Interviewer: The target is bacteriohemerythrin from Geobacteraceae: MPLFVWKKDYSVGVDLLDDHHKNLFRILNVLYENTMQPRVVDEVLPIIAELREYTRYHFAAEELHMQDKGFPEITDHIVKHRNFTHQIEELQSQHRNDDLEDTRKLIVVLGNWLLNHVLVEDRKYSEWHKGDGI

The starting nanobody, numbered sequentially along its chain: QVQLVESGGGLVRPGGSLRLSCAASGSISPFTVMGWYRQAPGKQRELVARIYFFSTKKYADSVKGRFTISRDNAKNAVYLQMNSLKPEDTAVYYCNARNLLGGYDDYWGQGTQVTVSS

The two are predicted to dock like this:
Amino acid sequence: MPLFVWKKDYSVGVDLLDDHHKNLFRILNVLYENTMQPRVVDEVLPIIAELREYTRYHFAAEELHMQDKGFPEITDHIVKHRNFTHQIEELQSQHRNDDLEDTRKLIVVLGNWLLNHVLVEDRKYSEWHKGDGI
Amino acid sequence: QVQLVESGGGLVRPGGSLRLSCAASGSISPFTVMGWYRQAPGKQRELVARIYFFSTKKYADSVKGRFTISRDNAKNAVYLQMNSLKPEDTAVYYCNARNLLGGYDDYWGQGTQVTVSS
Repeated sequence: MPLFVWKKDYSVGVDLLDDHHKNLFRILNVLYENTMQPRVVDEVLPIIAELREYTRYHFAAEELHMQDKGFPEITDHIVKHRNFTHQIEELQSQHRNDDLEDTRKLIVVLGNWLLNHVLVEDRKYSEWHKGDGI
Repeated sequence: QVQLVESGGGLVRPGGSLRLSCAASGSISPFTVMGWYRQAPGKQRELVARIYFFSTKKYADSVKGRFTISRDNAKNAVYLQMNSLKPEDTAVYYCNARNLLGGYDDYWGQGTQVTVSS
């Protein structure tokens, strides 16, 4: 069973950004699964690197979207993005192949943070345009 | 069923360049790691380069700075640009695809010969 499952109500109404969110959850699922099987432990650090780089890619696209629509709380949103990216960098720098239980716990924490970010923080920009300026 | 087909091997002089290509036929997971291994006569197969599903790359120390792996997900293809080739690069080069989600299926190509000779 995958650790995180995409649901339709996670959509922010922008196909590109929804695809990025789906892929971020899929990368977390790949990472989690590869901490569960000892024969693939050597893949964990490269997959963490994939998560970091895809997150940076996604946040750049999302921040451009918020800027293009004139979302007034973009600065606060960017701070949250930087904090999340920093957490991934901490996971990467502190990962130890012989401490997979702690690695799995951090993956769960990051995934729950991402889900909350999508459902709460990203929803702010996705729903703002709907007459907030009228 | 996935089939991997390599091309681009050949004979080249030391200092020369080759570009290897590997195309996957059939359905391939987007969370598949692709890469190149090589095997010289009488030696074990060794990793040359791997490219993960977005941007992360790994290289054997012996090829760093000389070889570049790249991927075209729209074509389900992986490429190995080999520059500054040396006689010790002579080997059969194999394309590999490994699915990192689910059953960890490995797929291997038939190999393409690279010969570096003065």

Designer: All structures and binding outcomes here are computed, not measured.

Interviewer: In the first round, the binder changes from Y to N at position 52, in CDR2. What happens?

Designer: The calculation strongly disfavors it. Y52 hydrogen-bonds to the target's E43 and rests against its E43, P46 and E50. With asparagine, no reliable pose emerges. The shorter side chain probably lacks the reach and surface of the ring.

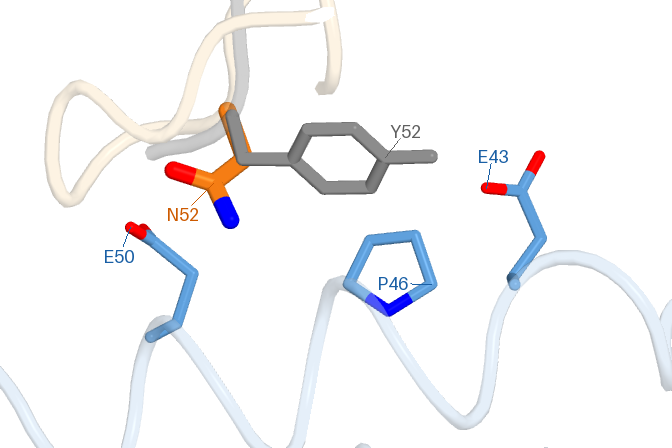
Y to N at position 52, overlaid on the earlier pose near E43, P46 and E50, with the old side chain gray, the new one orange and target residues blue. Only one of the repeated predictions is pictured each time, with dashes for its possible hydrogen bonds; some don't hold up in repeat predictions, and the text doesn't count them.

Interviewer: What about L to G at position 100, in CDR3?

Designer: That is predicted to be harmless, though no improvement. L100 lies against the target's E43 and I47, and its backbone hydrogen-bonds to N34. Glycine only grazes the target, but the binder's Y52 picks up I47, which may compensate. We keep leucine.

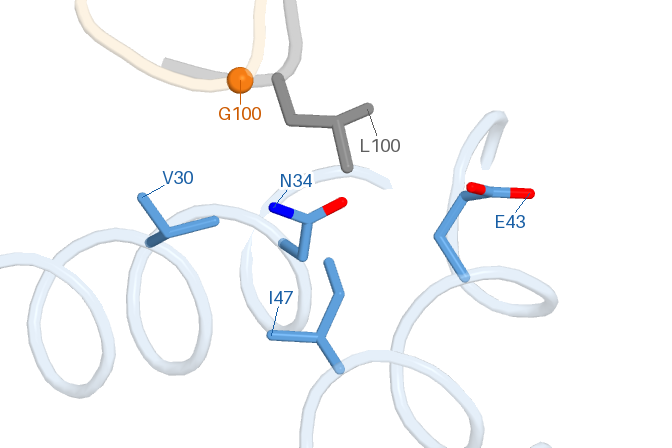
L to G at position 100, with target V30, N34, E43 and I47.

Interviewer: And Y to S at position 52?

Designer: It underperforms badly in silico, again without a dependable pose. Serine has a hydroxyl, as tyrosine does, but holds it close to the backbone. Both replacements suggest that a small polar group cannot cover the target's P46 while reaching its E43.

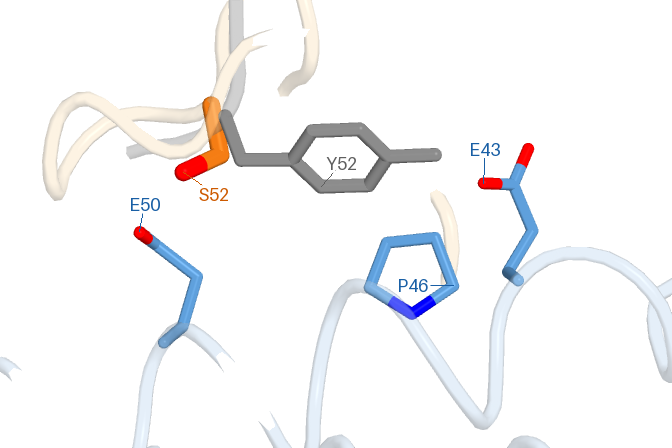
Y to S at position 52, overlaid on the earlier pose near target E43, P46 and E50.

Interviewer: How does F to E at position 54, also in CDR2, fare?

Designer: It is predicted to weaken binding greatly. The binder's F54 leans on the target's E53, Y54 and Y57, with a backbone hydrogen bond to E50. The variant has no trustworthy pose, plausibly because it removes an aromatic partner for the tyrosines and puts negative charge beside glutamates.

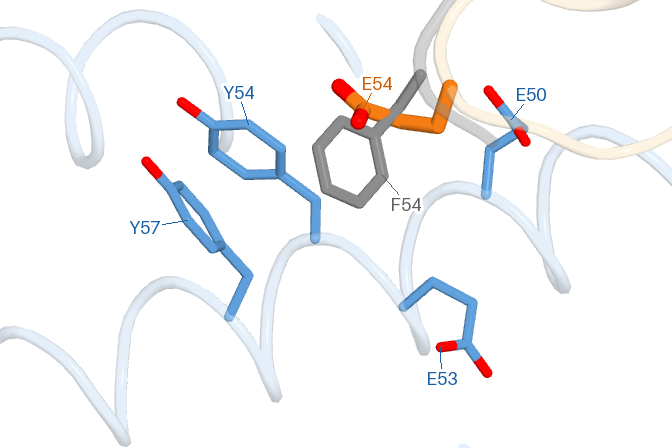
F to E at position 54, with target E50, E53, Y54 and Y57.

Interviewer: This round combines F to S at position 53, R to V at position 98 and L to F at position 101. The result?

Designer: The set is heavily disfavored by the calculation, and its placement is uncertain. In the working design, F53 in CDR2 touches the target's I27 and E50. In CDR3, R98 forms a salt bridge with target E43, and L101 touches target V30. Losing the ring or the charge could matter, as could the added bulk, but I can't separate them.

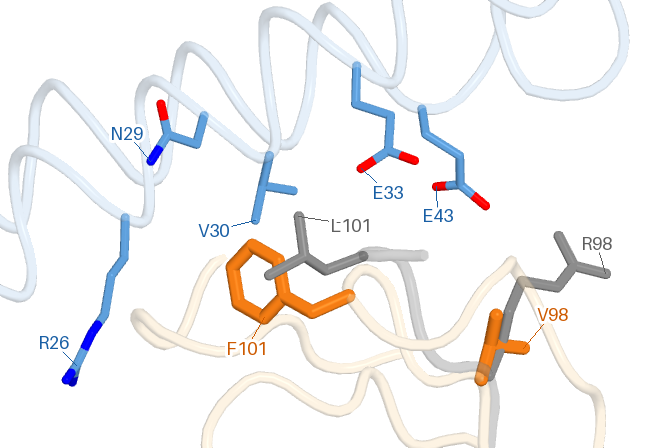
L to F at position 101 and R to V at position 98, overlaid on the earlier pose near target R26, V30 and E43.

Interviewer: What does L to M at position 100 do?

Designer: Methionine outperforms leucine in silico, so it enters the working design. It keeps the contacts with the target's E43 and I47, while the backbone hydrogen bond to N34 disappears. A flexible side chain may fit more easily, but the contacts don't explain the gain.

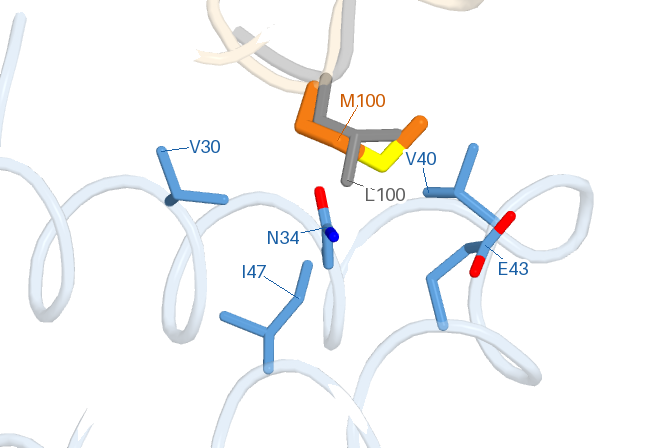
L to M at position 100, with target N34, V40, E43 and I47.

Interviewer: And L to E at position 101?

Designer: This is predicted to strengthen binding, and we carry it forward. Where leucine touched the target's V30, glutamate makes a salt bridge with its R26, the likely source of the benefit. Elsewhere, the binder's F31 trades V30 for N23, and its R98 comes near the target's similarly charged R39.

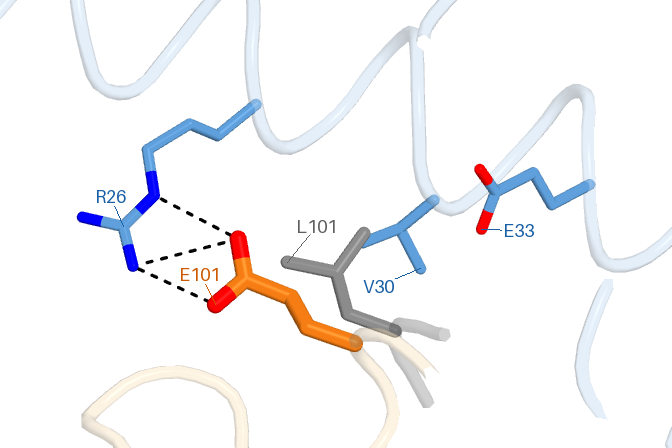
L to E at position 101, with target R26, V30 and E33.

Interviewer: Over in CDR1, what about F to M at position 31?

Designer: The prediction is essentially unchanged. F31 sits against the target's N23, R26 and I27. Methionine keeps R26 and I27 and reaches V30 instead of N23, while the binder's P30 meets R26. Either hydrophobic side chain seems to serve, and the working design retains phenylalanine.

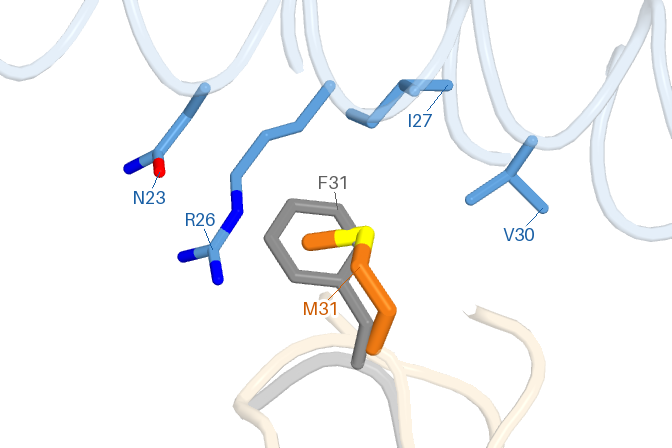
F to M at position 31, with target N23, R26, I27 and V30.

Interviewer: Suppose F to M at position 31 comes with M to L at position 100 and Y to K at position 104.

Designer: The combination is favored by the calculation and becomes the working design. M31 again reaches the target's V30, and L100 regains its backbone hydrogen bond to N34 and its contact with I47. In CDR3, Y104 had hydrogen-bonded to the target's N34 and R39 and touched Q37 and V40, whereas lysine finds no lasting partner. The binder's F53 also gains target I27, and E101 gains V30. The benefit may lie in this overall resettling, and no single mutation can be credited.

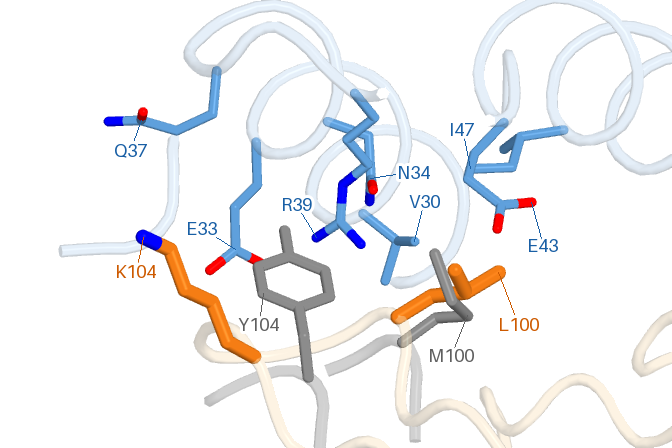
M to L at position 100 and Y to K at position 104, with target N34, Q37, R39, E43 and I47.

Interviewer: What follows from R to S at position 50, in CDR2?

Designer: It is predicted to be harmless, with no gain, so arginine stays. Serine gives up the salt bridge from R50 to the target's E43. The binder's R98 still pairs with that glutamate, and its N99 and K104 form new hydrogen bonds to target R39 and Q37, which may cover the loss.

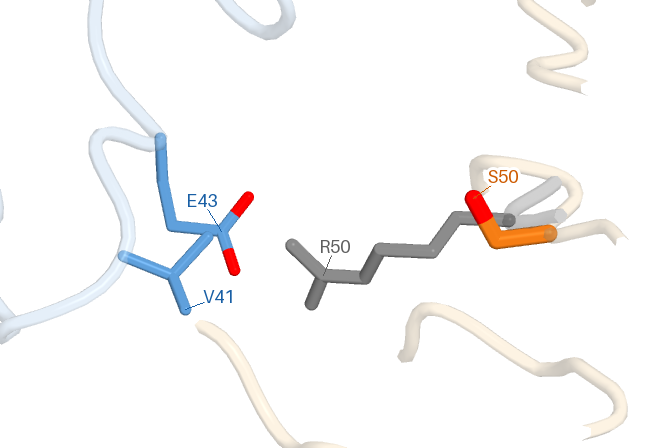
R to S at position 50, with target V41 and E43.

Interviewer: Take R to K at position 98, N to D at position 99 and G to S at position 103.

Designer: Together they are predicted to be harmful. Lysine preserves the salt bridge to the target's E43 and avoids arginine's close approach to R39. Position 99 has no stable contact either way. Serine loses the backbone hydrogen bond from G103 to target R39. Glycine may allow a loop shape that serine resists, though that mutation isn't isolated.

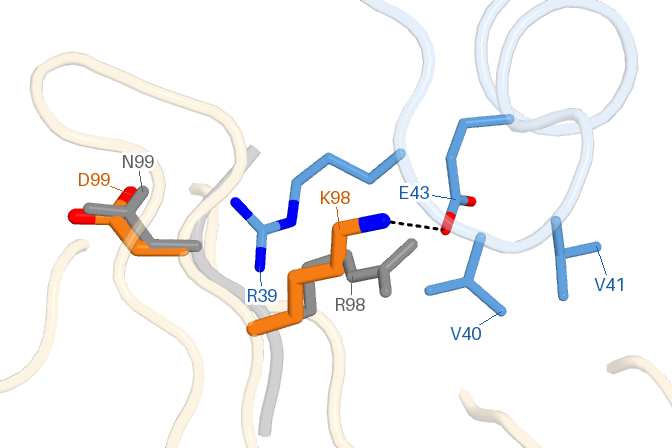
R to K at position 98 and N to D at position 99, with target R39, V40, V41 and E43.

Interviewer: How about Y to R at position 52, F to K at position 54 and E to R at position 101?

Designer: Binding is predicted to weaken sharply, and no credible pose results. Positive charges might seem suited to the target's glutamates, but these replace the rings that rest on its P46, Y54 and Y57. Arginine at 101 would also face target R26, turning attraction into repulsion. Any of these could contribute.

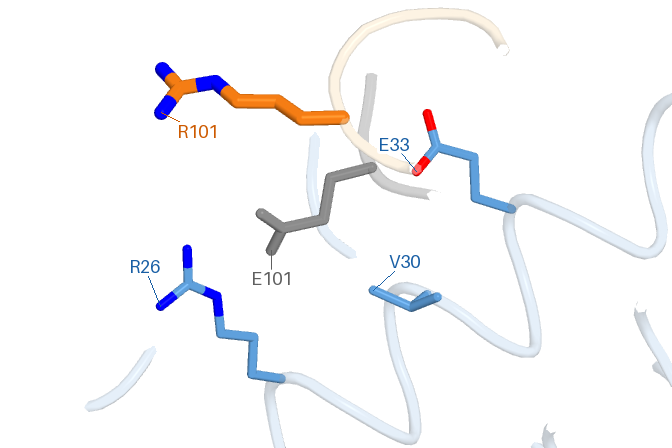
E to R at position 101, overlaid on the earlier pose near target R26, V30 and E33.

Interviewer: And F to Q at position 53, E to Y at position 101 and G to E at position 102?

Designer: That variant underperforms by a wide margin in silico. Q53 keeps the backbone hydrogen bond to the target's E50 but loses I27. Y101 touches target N29 and V30, without the salt bridge to R26. E102 merely brushes target E33, to which glycine's backbone had hydrogen-bonded. The binder's F54 also shifts from target E53 and Y57 toward I27. The damage may be shared.

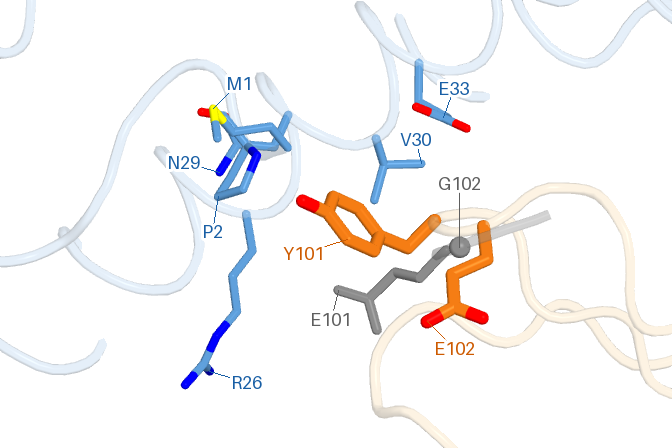
E to Y at position 101 and G to E at position 102, with target R26, N29, V30 and E33.

Interviewer: What about F to H at position 53 alone?

Designer: It is predicted to be very harmful. The backbone hydrogen bond to the target's E50 survives, but the side chain no longer nestles against I27 and E50. The binder's F54 again leaves target E53 and Y57 for I27, and its S55 loses a hydrogen bond to E50. I infer that this site needs a hydrophobic ring, and histidine is too polar or too small.

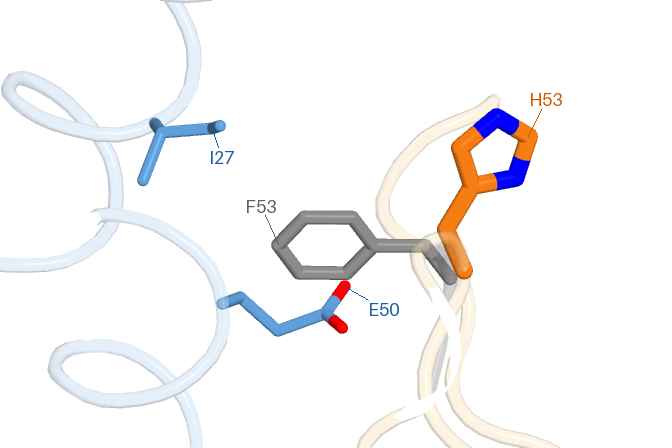
F to H at position 53, with target I27 and E50.

Interviewer: Consider F to Q at position 53, K to V at position 58 and G to E at position 102.

Designer: The calculation disfavors this strongly and gives no convincing pose. K58, in CDR2, only skims the target's P46 in the working design. Losing the ring against target I27, or placing an acid beside target E33, seems a likelier cause, though neither is tested separately here.

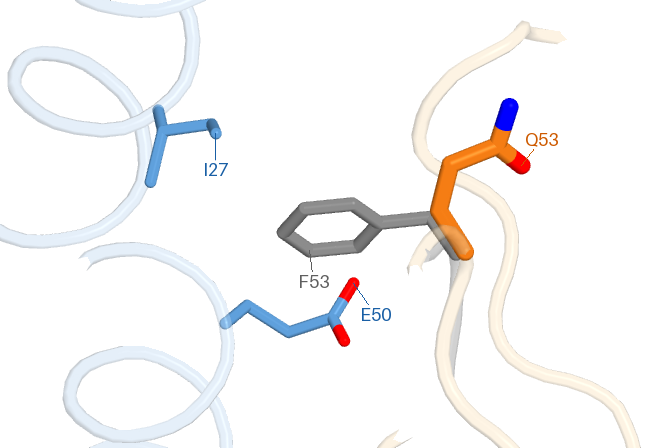
F to Q at position 53, with target I27 and E50.

Interviewer: And M to F at position 31, F to Q at position 53 and K to Y at position 104?

Designer: These are predicted to weaken binding substantially. F31 touches the target's R26 and V30 but loses I27, and Y104 recovers Q37, R39 and V40. Q53 retains only its backbone hydrogen bond to target E50, while F54 again abandons target E53 and Y57. The resemblance to the histidine variant points toward position 53, without proving it.

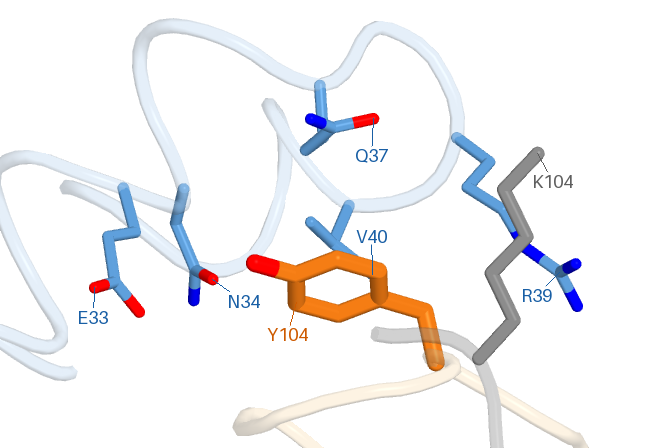
K to Y at position 104, with target N34, Q37, R39 and V40.

Interviewer: Which design comes out best overall?

Designer: The working design with F to M at position 31, L to E at position 101 and Y to K at position 104. It far outperforms the start in silico, with a confidently predicted interface.

Its sequence is: QVQLVESGGGLVRPGGSLRLSCAASGSISPMTVMGWYRQAPGKQRELVARIYFFSTKKYADSVKGRFTISRDNAKNAVYLQMNSLKPEDTAVYYCNARNLEGGKDDYWGQGTQVTVSS

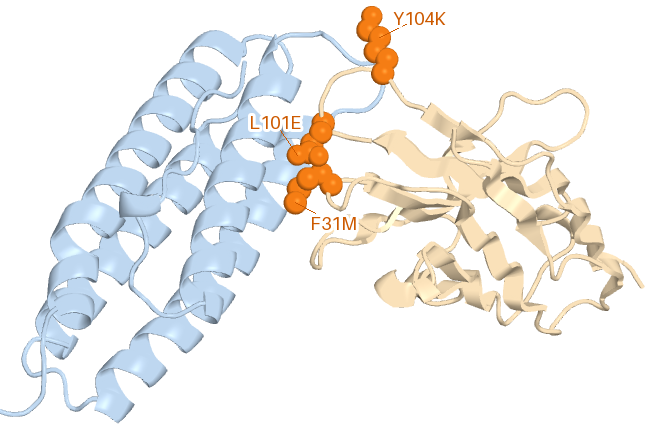
The final complex, with the target pale blue, the binder pale orange and side chains that differ from the start as orange spheres.

Interviewer: So what does this target want from a binder?

Designer: The predictions favor an aromatic core in CDR2: Y52 against the target's E43 and P46, F53 against its I27, and F54 against its Y54 and Y57. Target E50 takes hydrogen bonds from the backbone of binder positions 53 to 56 and from the S55 and T56 side chains.

Around that core, they favor an acid at 101 facing target R26, and accept methionine or phenylalanine at 31. Leucine or methionine suits position 100, though glycine is tolerated. A positive residue at 98 pairs with target E43, while R50 appears dispensable and 104 needs no steady contact.

The calculations argue mainly against polar or charged replacements for the CDR2 rings. More tentatively, since these changes came only in combinations, they advise against positive charge at 101 and against replacing G102 and G103, whose backbones hydrogen-bond to the target's E33 and R39.